Tuning a nanobody against the UPF0122 protein GX864_03605

The target was the UPF0122 protein GX864_03605, from the Terrabacteria group.

Target sequence: MEEIILLNELYDYYGELLTEKQRFYFEKYYFENLTMQEIAEIESVSKNAVSKQLDTIVKKLKDYEDKLKLKNKKENIRKIINKLDQEVQEEIEKHL

Starting nanobody, numbered sequentially along the chain: QVQLAESGGGLVQAGGSLRLSCAASGRTESLYTMGWFRQAPGKERDFVAGISLVYGDTYYADSVKGRFTITRDNYKNTLYLQMDSLKPEDTAVYYCKGVERDPSTGRFTIVWGQGTLVTVSS

Predicted complex (target, then binder):
Amino acid sequence: MEEIILLNELYDYYGELLTEKQRFYFEKYYFENLTMQEIAEIESVSKNAVSKQLDTIVKKLKDYEDKLKLKNKKENIRKIINKLDQEVQEEIEKHL
Amino acid sequence: QVQLAESGGGLVQAGGSLRLSCAASGRTESLYTMGWFRQAPGKERDFVAGISLVYGDTYYADSVKGRFTITRDNYKNTLYLQMDSLKPEDTAVYYCKGVERDPSTGRFTIVWGQGTLVTVSS
Repeated sequence: MEEIILLNELYDYYGELLTEKQRFYFEKYYFENLTMQEIAEIESVSKNAVSKQLDTIVKKLKDYEDKLKLKNKKENIRKIINKLDQEVQEEIEKHL
Repeated sequence: QVQLAESGGGLVQAGGSLRLSCAASGRTESLYTMGWFRQAPGKERDFVAGISLVYGDTYYADSVKGRFTITRDNYKNTLYLQMDSLKPEDTAVYYCKGVERDPSTGRFTIVWGQGTLVTVSS
């Protein structure tokens, strides 16, 4: 899986657990494709500070998944129910 | 629409102190971050210190940590840089920088002051 695709999925699950500032950094870099230098200019910080902040954010998102496993659990449940009648699948999906 | 005016530069002996001021005027409510940068002869403009006006966080280049302090007076719309334990390598033109955010478009615009010279003699 491409790292960007994984991070986008984790952000969908856990982005609300990040601070507003952390979401700003993540979205500018990964969604809007700003460079670290461009973000540093906006935030009035060094490029190294931006790099460290992005590393921290990525580690937080991966740690949330390691501990909470929402992505893994949902994917495993979908594999199991895939073989059930369509009506049963739809009822179970309401709770995912 | 924001204007920045620096003051407080000058000649100082190594080990001495200076305090730079940056007065902001105009549409100062649009300011998102501010900072200090410096440019030594023949070098590029380097980050010195920054402050988030939204969150209040401050940031420093490694070369100035523990010696320089950035502060802001909200009443006067003035940014300060207290420079202590000055070294000859701190000699540079110091620039005040402001970053404005347009609330309607979210676009960021950088504004620079004209600079103030700091000379640190050995």

All structures and outcomes here were computed, not measured in an assay.

The first step put serine in place of the nanobody's Thr33, in CDR1, and arginine in place of Tyr55, in CDR2. Together they presumably made it a far weaker binder than its parent, the best design so far. Thr33 had hydrogen-bonded to the target's Ile42 backbone and Ser44 and leaned on Glu43, while Tyr55 had rested against the target's Lys21. The variant had no reliable modelled pose and was dropped.

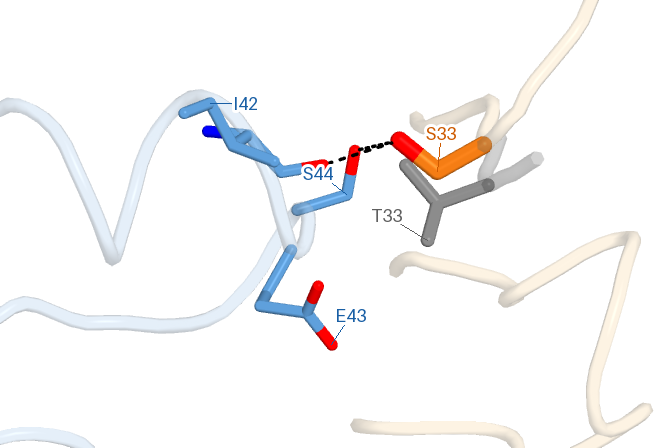
Serine in place of Thr33 near the target's Ile42, Glu43 and Ser44, with the old side chain gray, the new one orange and target residues blue. Here and below, any dashes link polar atoms that lie close in one sampled model; the description keeps to bonds found in a majority of the models.

With arginine in place of both Tyr32 and Tyr55, the interface was predicted to bind far worse. Tyr32, in CDR1, had covered the target's Ile42 and Glu43 and hydrogen-bonded to the latter. Arginine can pair with glutamate, but may have been a poor substitute for a ring against isoleucine.

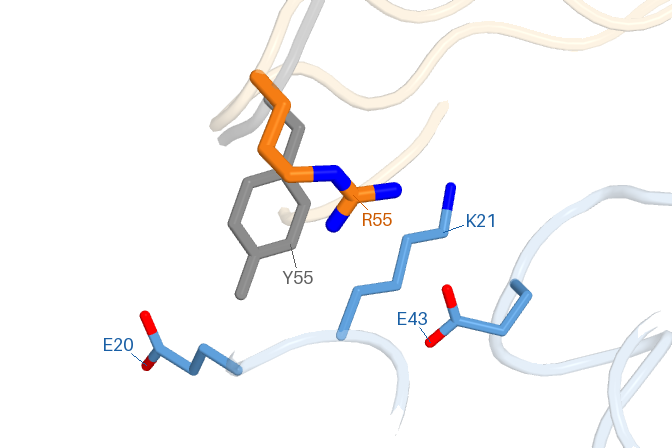
Arginine in place of Tyr55, laid onto the parent's pose, with the target's Glu20, Lys21 and Glu43.

Given glutamine in place of Tyr32 and threonine in place of Val99, in CDR3, predicted binding dropped sharply. Both original residues had touched the target's Ile42, so the pair probably left that greasy side chain in surroundings too polar for it.

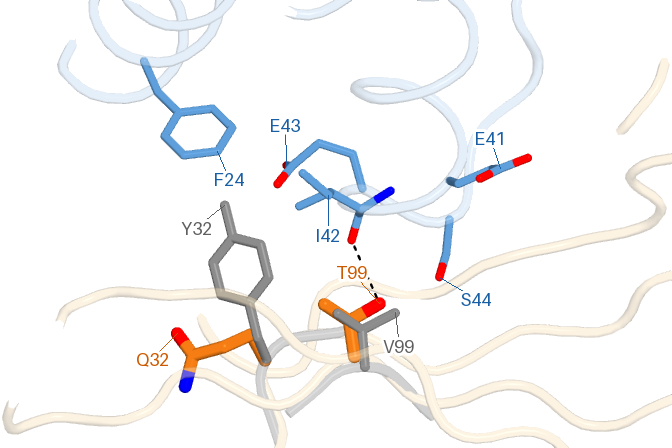
Threonine at 99 and glutamine at 32, with the target's Phe24 and Glu41 to Ser44.

Glutamine in place of Thr33, leucine in place of Met34 and tryptophan in place of Val99 brought a large loss of predicted affinity. Met34 had only grazed the target's Ser44. The other two replacements added bulk where small residues had met the target's Ile42, so crowding was plausible, though no dependable pose emerged to show it.

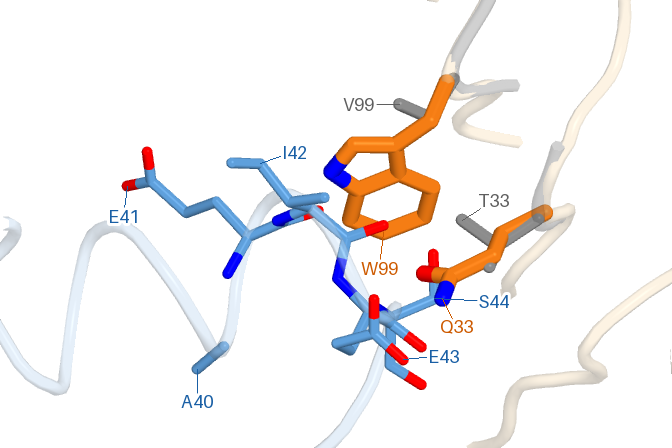
Glutamine at 33 and tryptophan at 99, laid onto the parent's pose, with the target's Ala40 to Ser44.

The next step tried threonine in place of Tyr32, valine in place of Thr33 and phenylalanine in place of Val99. In silico, it looked like a major downgrade. Valine has threonine's shape without its hydroxyl, so it could not have made the same side-chain hydrogen bonds. The ring at 32 was also gone, and either loss could have mattered.

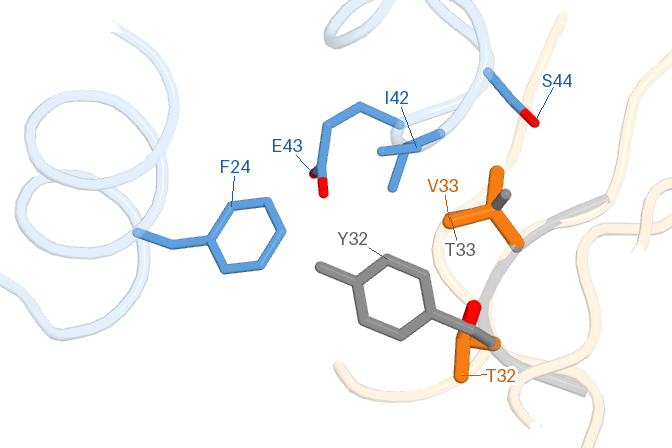
Valine at 33 and threonine at 32, laid onto the parent's pose, with the target's Phe24 and Ile42 to Ser44.

With glutamine in place of Tyr32, serine in place of Thr33 and tryptophan in place of Phe108, the nanobody was expected to bind much less tightly. Phe108, in CDR3, had sat against the target's Phe24 and Ile42. Altering both aromatic residues around this hydrophobic patch may have spoiled the fit. The starting design remained the parent.

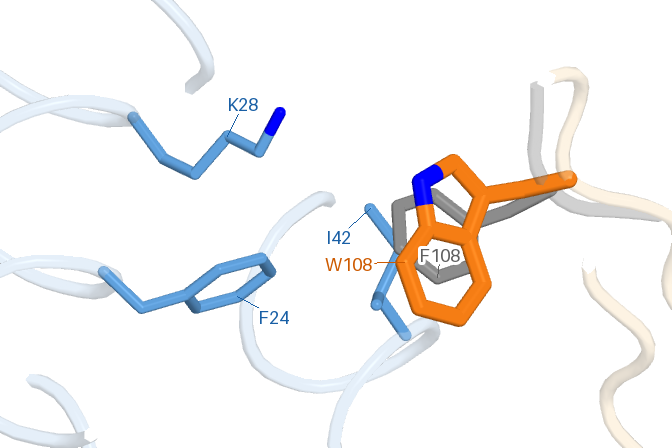
Tryptophan in place of Phe108, laid onto the parent's pose, with the target's Phe24, Lys28 and Ile42.

Serine in place of Thr33, arginine in place of Tyr55 and serine in place of Tyr59, in CDR2, presumably made the nanobody a better binder than the parent. Ser33 kept the hydrogen bonds to the target's Ile42 backbone and Ser44 but no longer leaned on Glu43. Arg55 formed a salt bridge with Glu43 and still lay against the target's Lys21, despite their like charges. Ser59 gave up tyrosine's hydrogen bond to Lys21 and stayed against the target's Val45.

This variant differed from the first step's only at 59, so serine there made the difference in this setting. The contacts did not show why, although a smaller residue may have given the arginine room. All three replacements were carried forward.

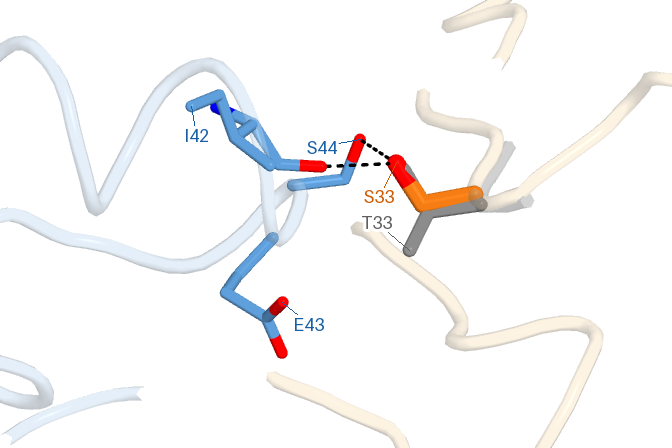
Serine in place of Thr33, with the target's Ile42, Glu43 and Ser44.

For the variant with histidine in place of Arg55 and valine in place of Phe108, modelled binding was far worse. Histidine is shorter and mostly uncharged, so it probably could not keep the salt bridge to the target's Glu43. Valine offered much less surface to the target's Phe24 and Ile42.

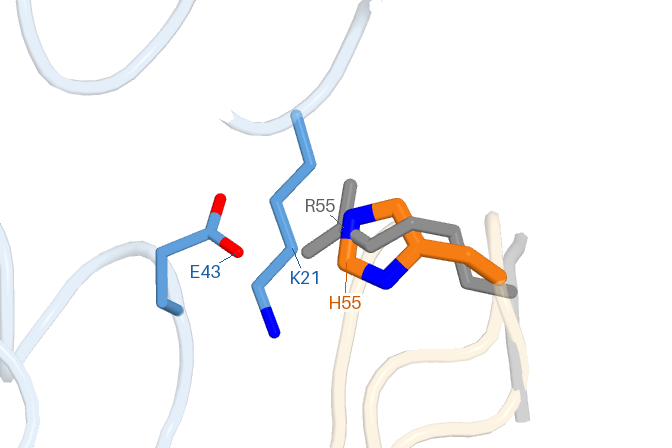
Histidine in place of Arg55, laid onto the parent's pose, with the target's Lys21 and Glu43.

Given glutamine in place of both Met34, in CDR1, and Lys97, in CDR3, predicted binding rose. Where methionine had only brushed the target's Ser44, Gln34 made a backbone hydrogen bond to it. Gln97 kept lysine's hydrogen bond to the target's Glu41 backbone and added one to Ser44. An amide can both donate and accept hydrogen bonds, which likely suited this polar spot. The pair shared the credit, and the variant became the parent.

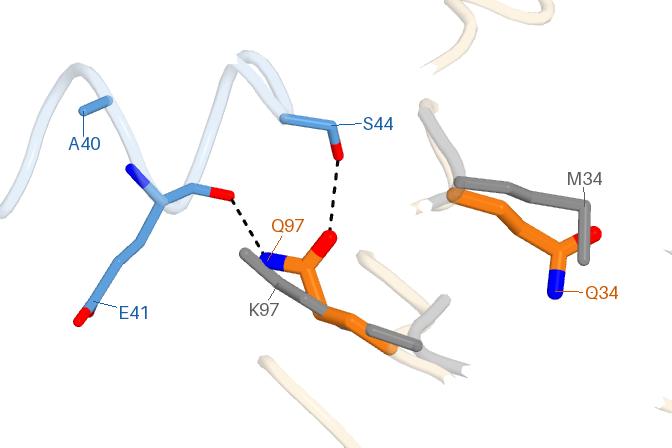
Glutamines at 97 and 34, with the target's Ala40, Glu41 and Ser44.

Arginine in place of Gly35, methionine in place of Arg55 and asparagine in place of Ser59 gave a steep loss of predicted affinity. Methionine had no charge to offer the target's Glu43. Gly35, in CDR1, had lain just within reach of the target's Ser44, where a long arginine may not have fitted.

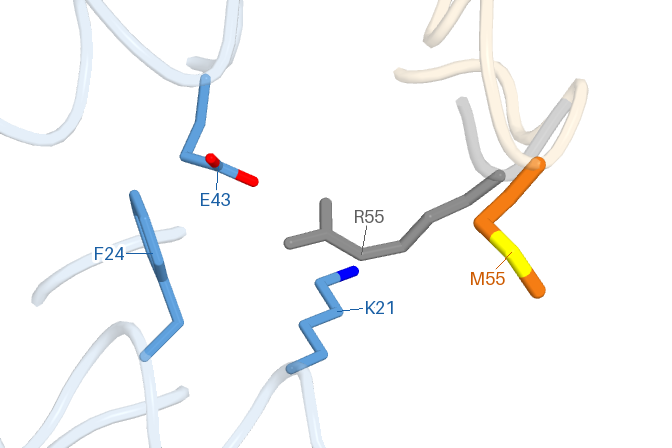
Methionine in place of Arg55, laid onto the parent's pose, with the target's Lys21, Phe24 and Glu43.

Valine in place of Gly35, alanine in place of Gly50 and leucine in place of Ile51 looked like a severe downgrade in silico. All three positions, the latter two in CDR2, had only skimmed the target's Ser44. With no trustworthy pose the cause stayed open, but the glycines may have been leaving space for the target's loop.

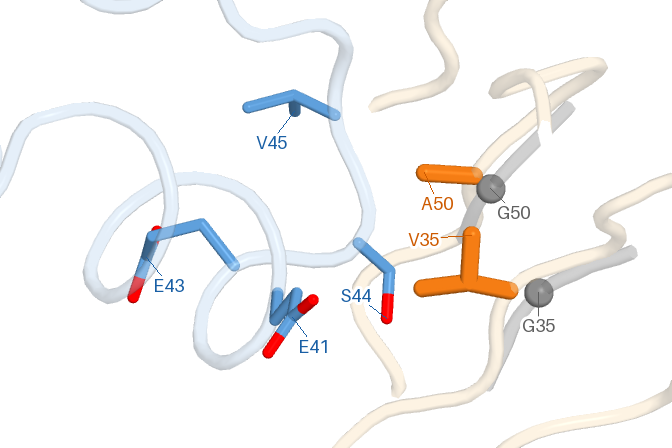
Valine at 35 and alanine at 50, laid onto the parent's pose, with the target's Glu41 and Glu43 to Val45.

With asparagine in place of Gly50 and alanine in place of Ser59, much looser binding was expected. Alanine might seem able to take over serine's contact with the target's Val45, which cast suspicion on the added bulk near the target's Ser44. The lost hydroxyl could not be ruled out, however.

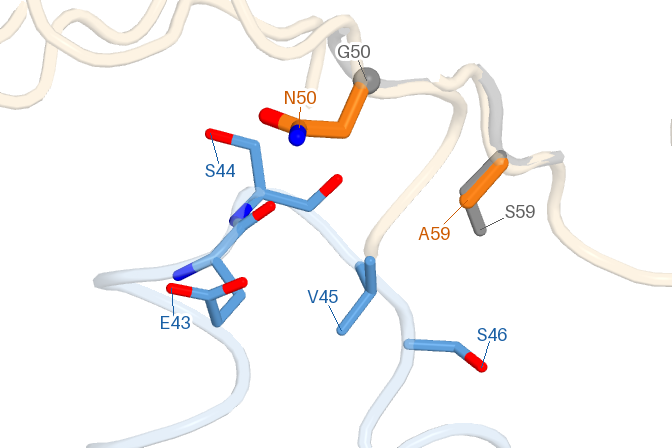
Alanine at 59 and asparagine at 50, laid onto the parent's pose, with the target's Glu43 to Ser46.

Arginine in place of Ser59 and proline in place of Val99 presumably left the nanobody far inferior to the parent as a binder. Arginine brought a large positive side chain to a position near the target's Val45 and Lys21. Proline, which restricts the backbone, may have bent CDR3 away from the target's Ile42.

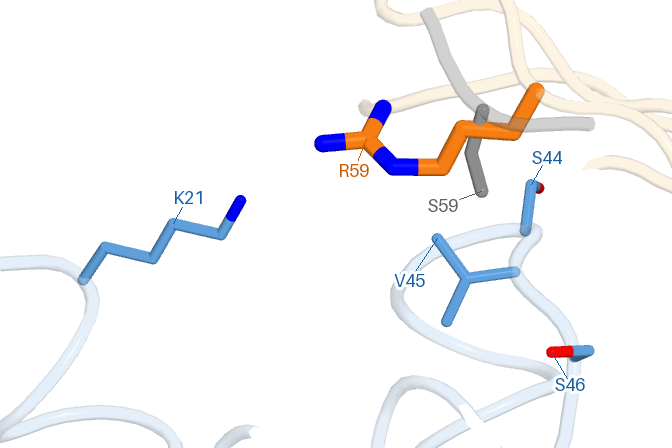
Arginine in place of Ser59, with the target's Lys21 and Ser44 to Ser46.

With serine in place of Gly50, lysine in place of Arg55 and glutamate in place of Asp57, the interface was predicted to bind far worse. In the parent, Arg55 had paired with the target's Glu43, and Asp57, also in CDR2, with the target's Lys21. Both charges were preserved, so either the geometry of these salt bridges mattered or filling position 50 was costly in itself.

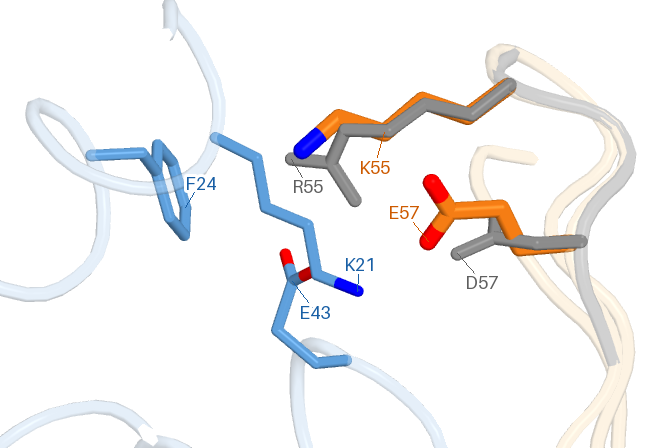
Lysine at 55 and glutamate at 57, laid onto the parent's pose, with the target's Lys21, Phe24 and Glu43.

Given leucine in place of Tyr32 and tyrosine in place of both Val99 and Phe108, predicted binding fell a long way. All three positions had surrounded the target's Ile42. Leucine could not supply the side-chain hydrogen bond to the target's Glu43, and a ring at 99 may have been too large.

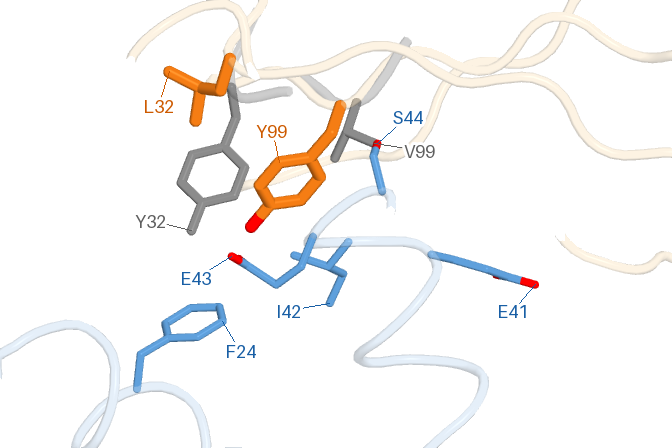
Tyrosine at 99 and leucine at 32, with the target's Phe24 and Glu41 to Ser44.

Tryptophan in place of Tyr32, alanine in place of Val99 and valine in place of Ser104 brought a gain in predicted affinity. Trp32 kept the contact with the target's Ile42 and the hydrogen bond to Glu43, and its broader ring now packed against Phe24 instead of Glu43. Ala99 still touched Ile42, perhaps making room for that ring. Position 104, in CDR3, had no consistent target contact before or after.

Nearby, the nanobody's Ser33 regained contact with the target's Glu43, Phe108 reached Lys28, and Ile110 settled against Ile42. Better coverage of the hydrophobic patch was the likely explanation, though no replacement was tested alone. All three entered the parent.

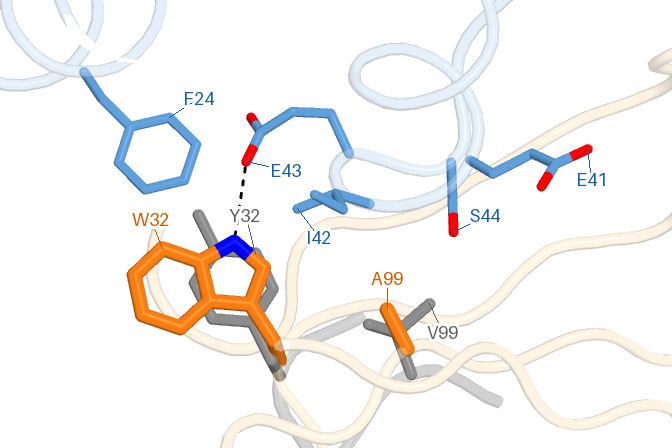
Tryptophan at 32 and alanine at 99, with the target's Phe24 and Glu41 to Ser44.

Serine in place of Gly50, threonine in place of Ile51 and tyrosine in place of Asp57 came out of the computation as a large downgrade. Tyrosine removed the negative charge facing the target's Lys21, and position 50 again gained a side chain beside the target's Ser44. Either could have been responsible.

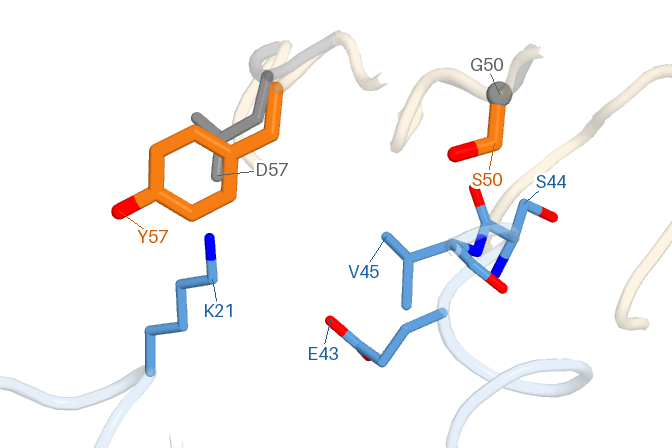
Tyrosine at 57 and serine at 50, laid onto the parent's pose, with the target's Lys21 and Glu43 to Val45.

With alanine in place of Trp32, arginine in place of Ser33 and glycine in place of Ser59, the nanobody was expected to bind far less tightly. Alanine stripped away the ring covering the target's Phe24 and Ile42, and glycine left no side chain for Val45. Arginine was probably too long for the close hydrogen bonds Ser33 had made.

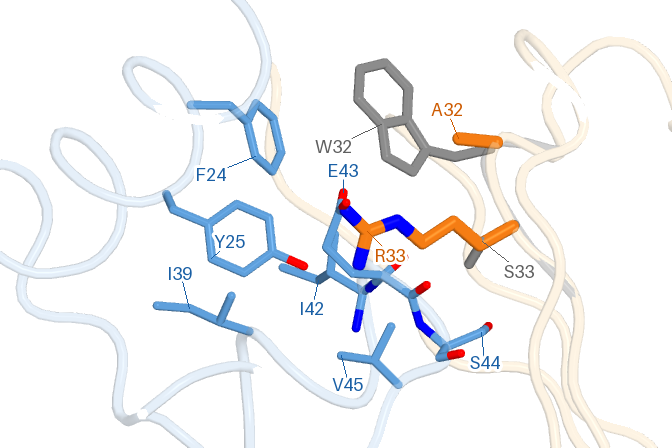
Arginine at 33 and alanine at 32, laid onto the parent's pose, with target residues including Phe24 and Ile42 to Val45.

Threonine in place of Ser33, leucine in place of Ile51 and phenylalanine in place of Ile110, in CDR3, presumably made the nanobody a weaker binder than the parent. Thr33 kept the hydrogen bond to the target's Ile42 backbone but touched Ser44 without bonding to it. Leu51 remained marginal, and Phe110 met the target's Glu41 and Ile42 as isoleucine had. The nanobody's Gln97 also lost its hydrogen bond to Ser44, and Phe108 its contact with Lys28, suggesting that the extra bulk had nudged the interface out of position.

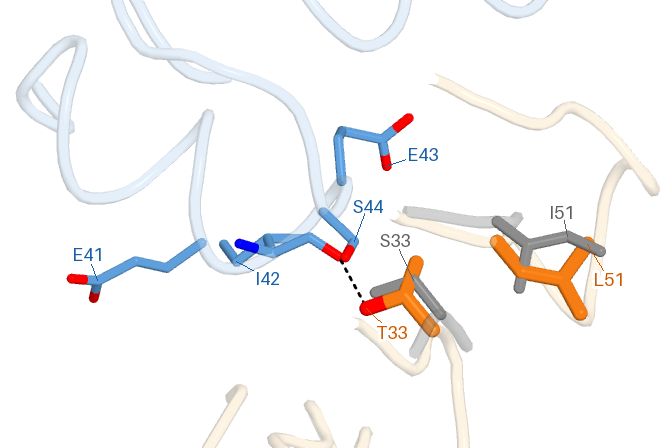
Threonine at 33 and leucine at 51, with the target's Glu41 to Ser44.

The best design overall was therefore the parent carrying Trp32, Ser33, Gln34, Arg55, Ser59, Gln97, Ala99 and Val104. It had a confidently modelled interface and was predicted to bind far better than the starting nanobody.

Final sequence: QVQLAESGGGLVQAGGSLRLSCAASGRTESLWSQGWFRQAPGKERDFVAGISLVRGDTSYADSVKGRFTITRDNYKNTLYLQMDSLKPEDTAVYYCQGAERDPVTGRFTIVWGQGTLVTVSS

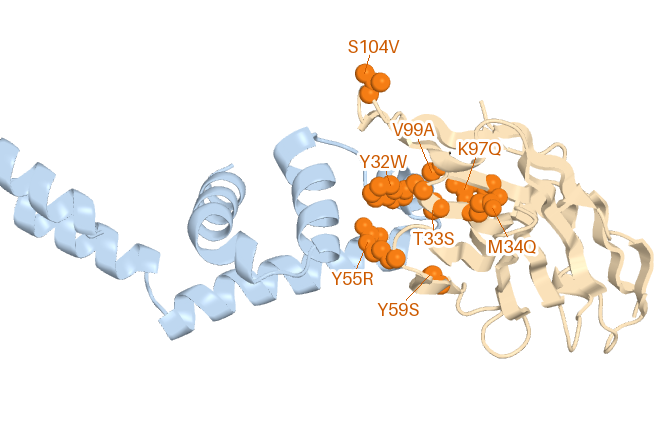
The final complex, with the target pale blue, the nanobody pale orange and side chains that differ from the start as orange spheres.

The predictions favored a binder that gripped the target from Glu41 to Ser46, where a helix runs into a loop, along with the helical residues Lys21, Phe24 and Lys28. Around the target's Ile42 and Phe24, they preferred aromatic rings at binder positions 32 and 108, with a small residue at 99 and isoleucine at 110. The target's Ser44 and the backbone of Glu41 and Ile42 were best served by neutral hydrogen bonds from Ser33, Gln34 and Gln97. The framework residue Phe47, never varied, lay along the target's Ser44 to Ser46. Charges were matched by Asp57 facing the target's Lys21 and Arg55 facing Glu43, with the arginine appearing in a gain only alongside Ser59.

The predictions argued against giving up the ring at 32, adding bulk at 33 or 99, filling the glycines at 35 and 50, replacing Phe108, or disturbing either salt bridge. Because those replacements always came in combinations, each warning remained an inference.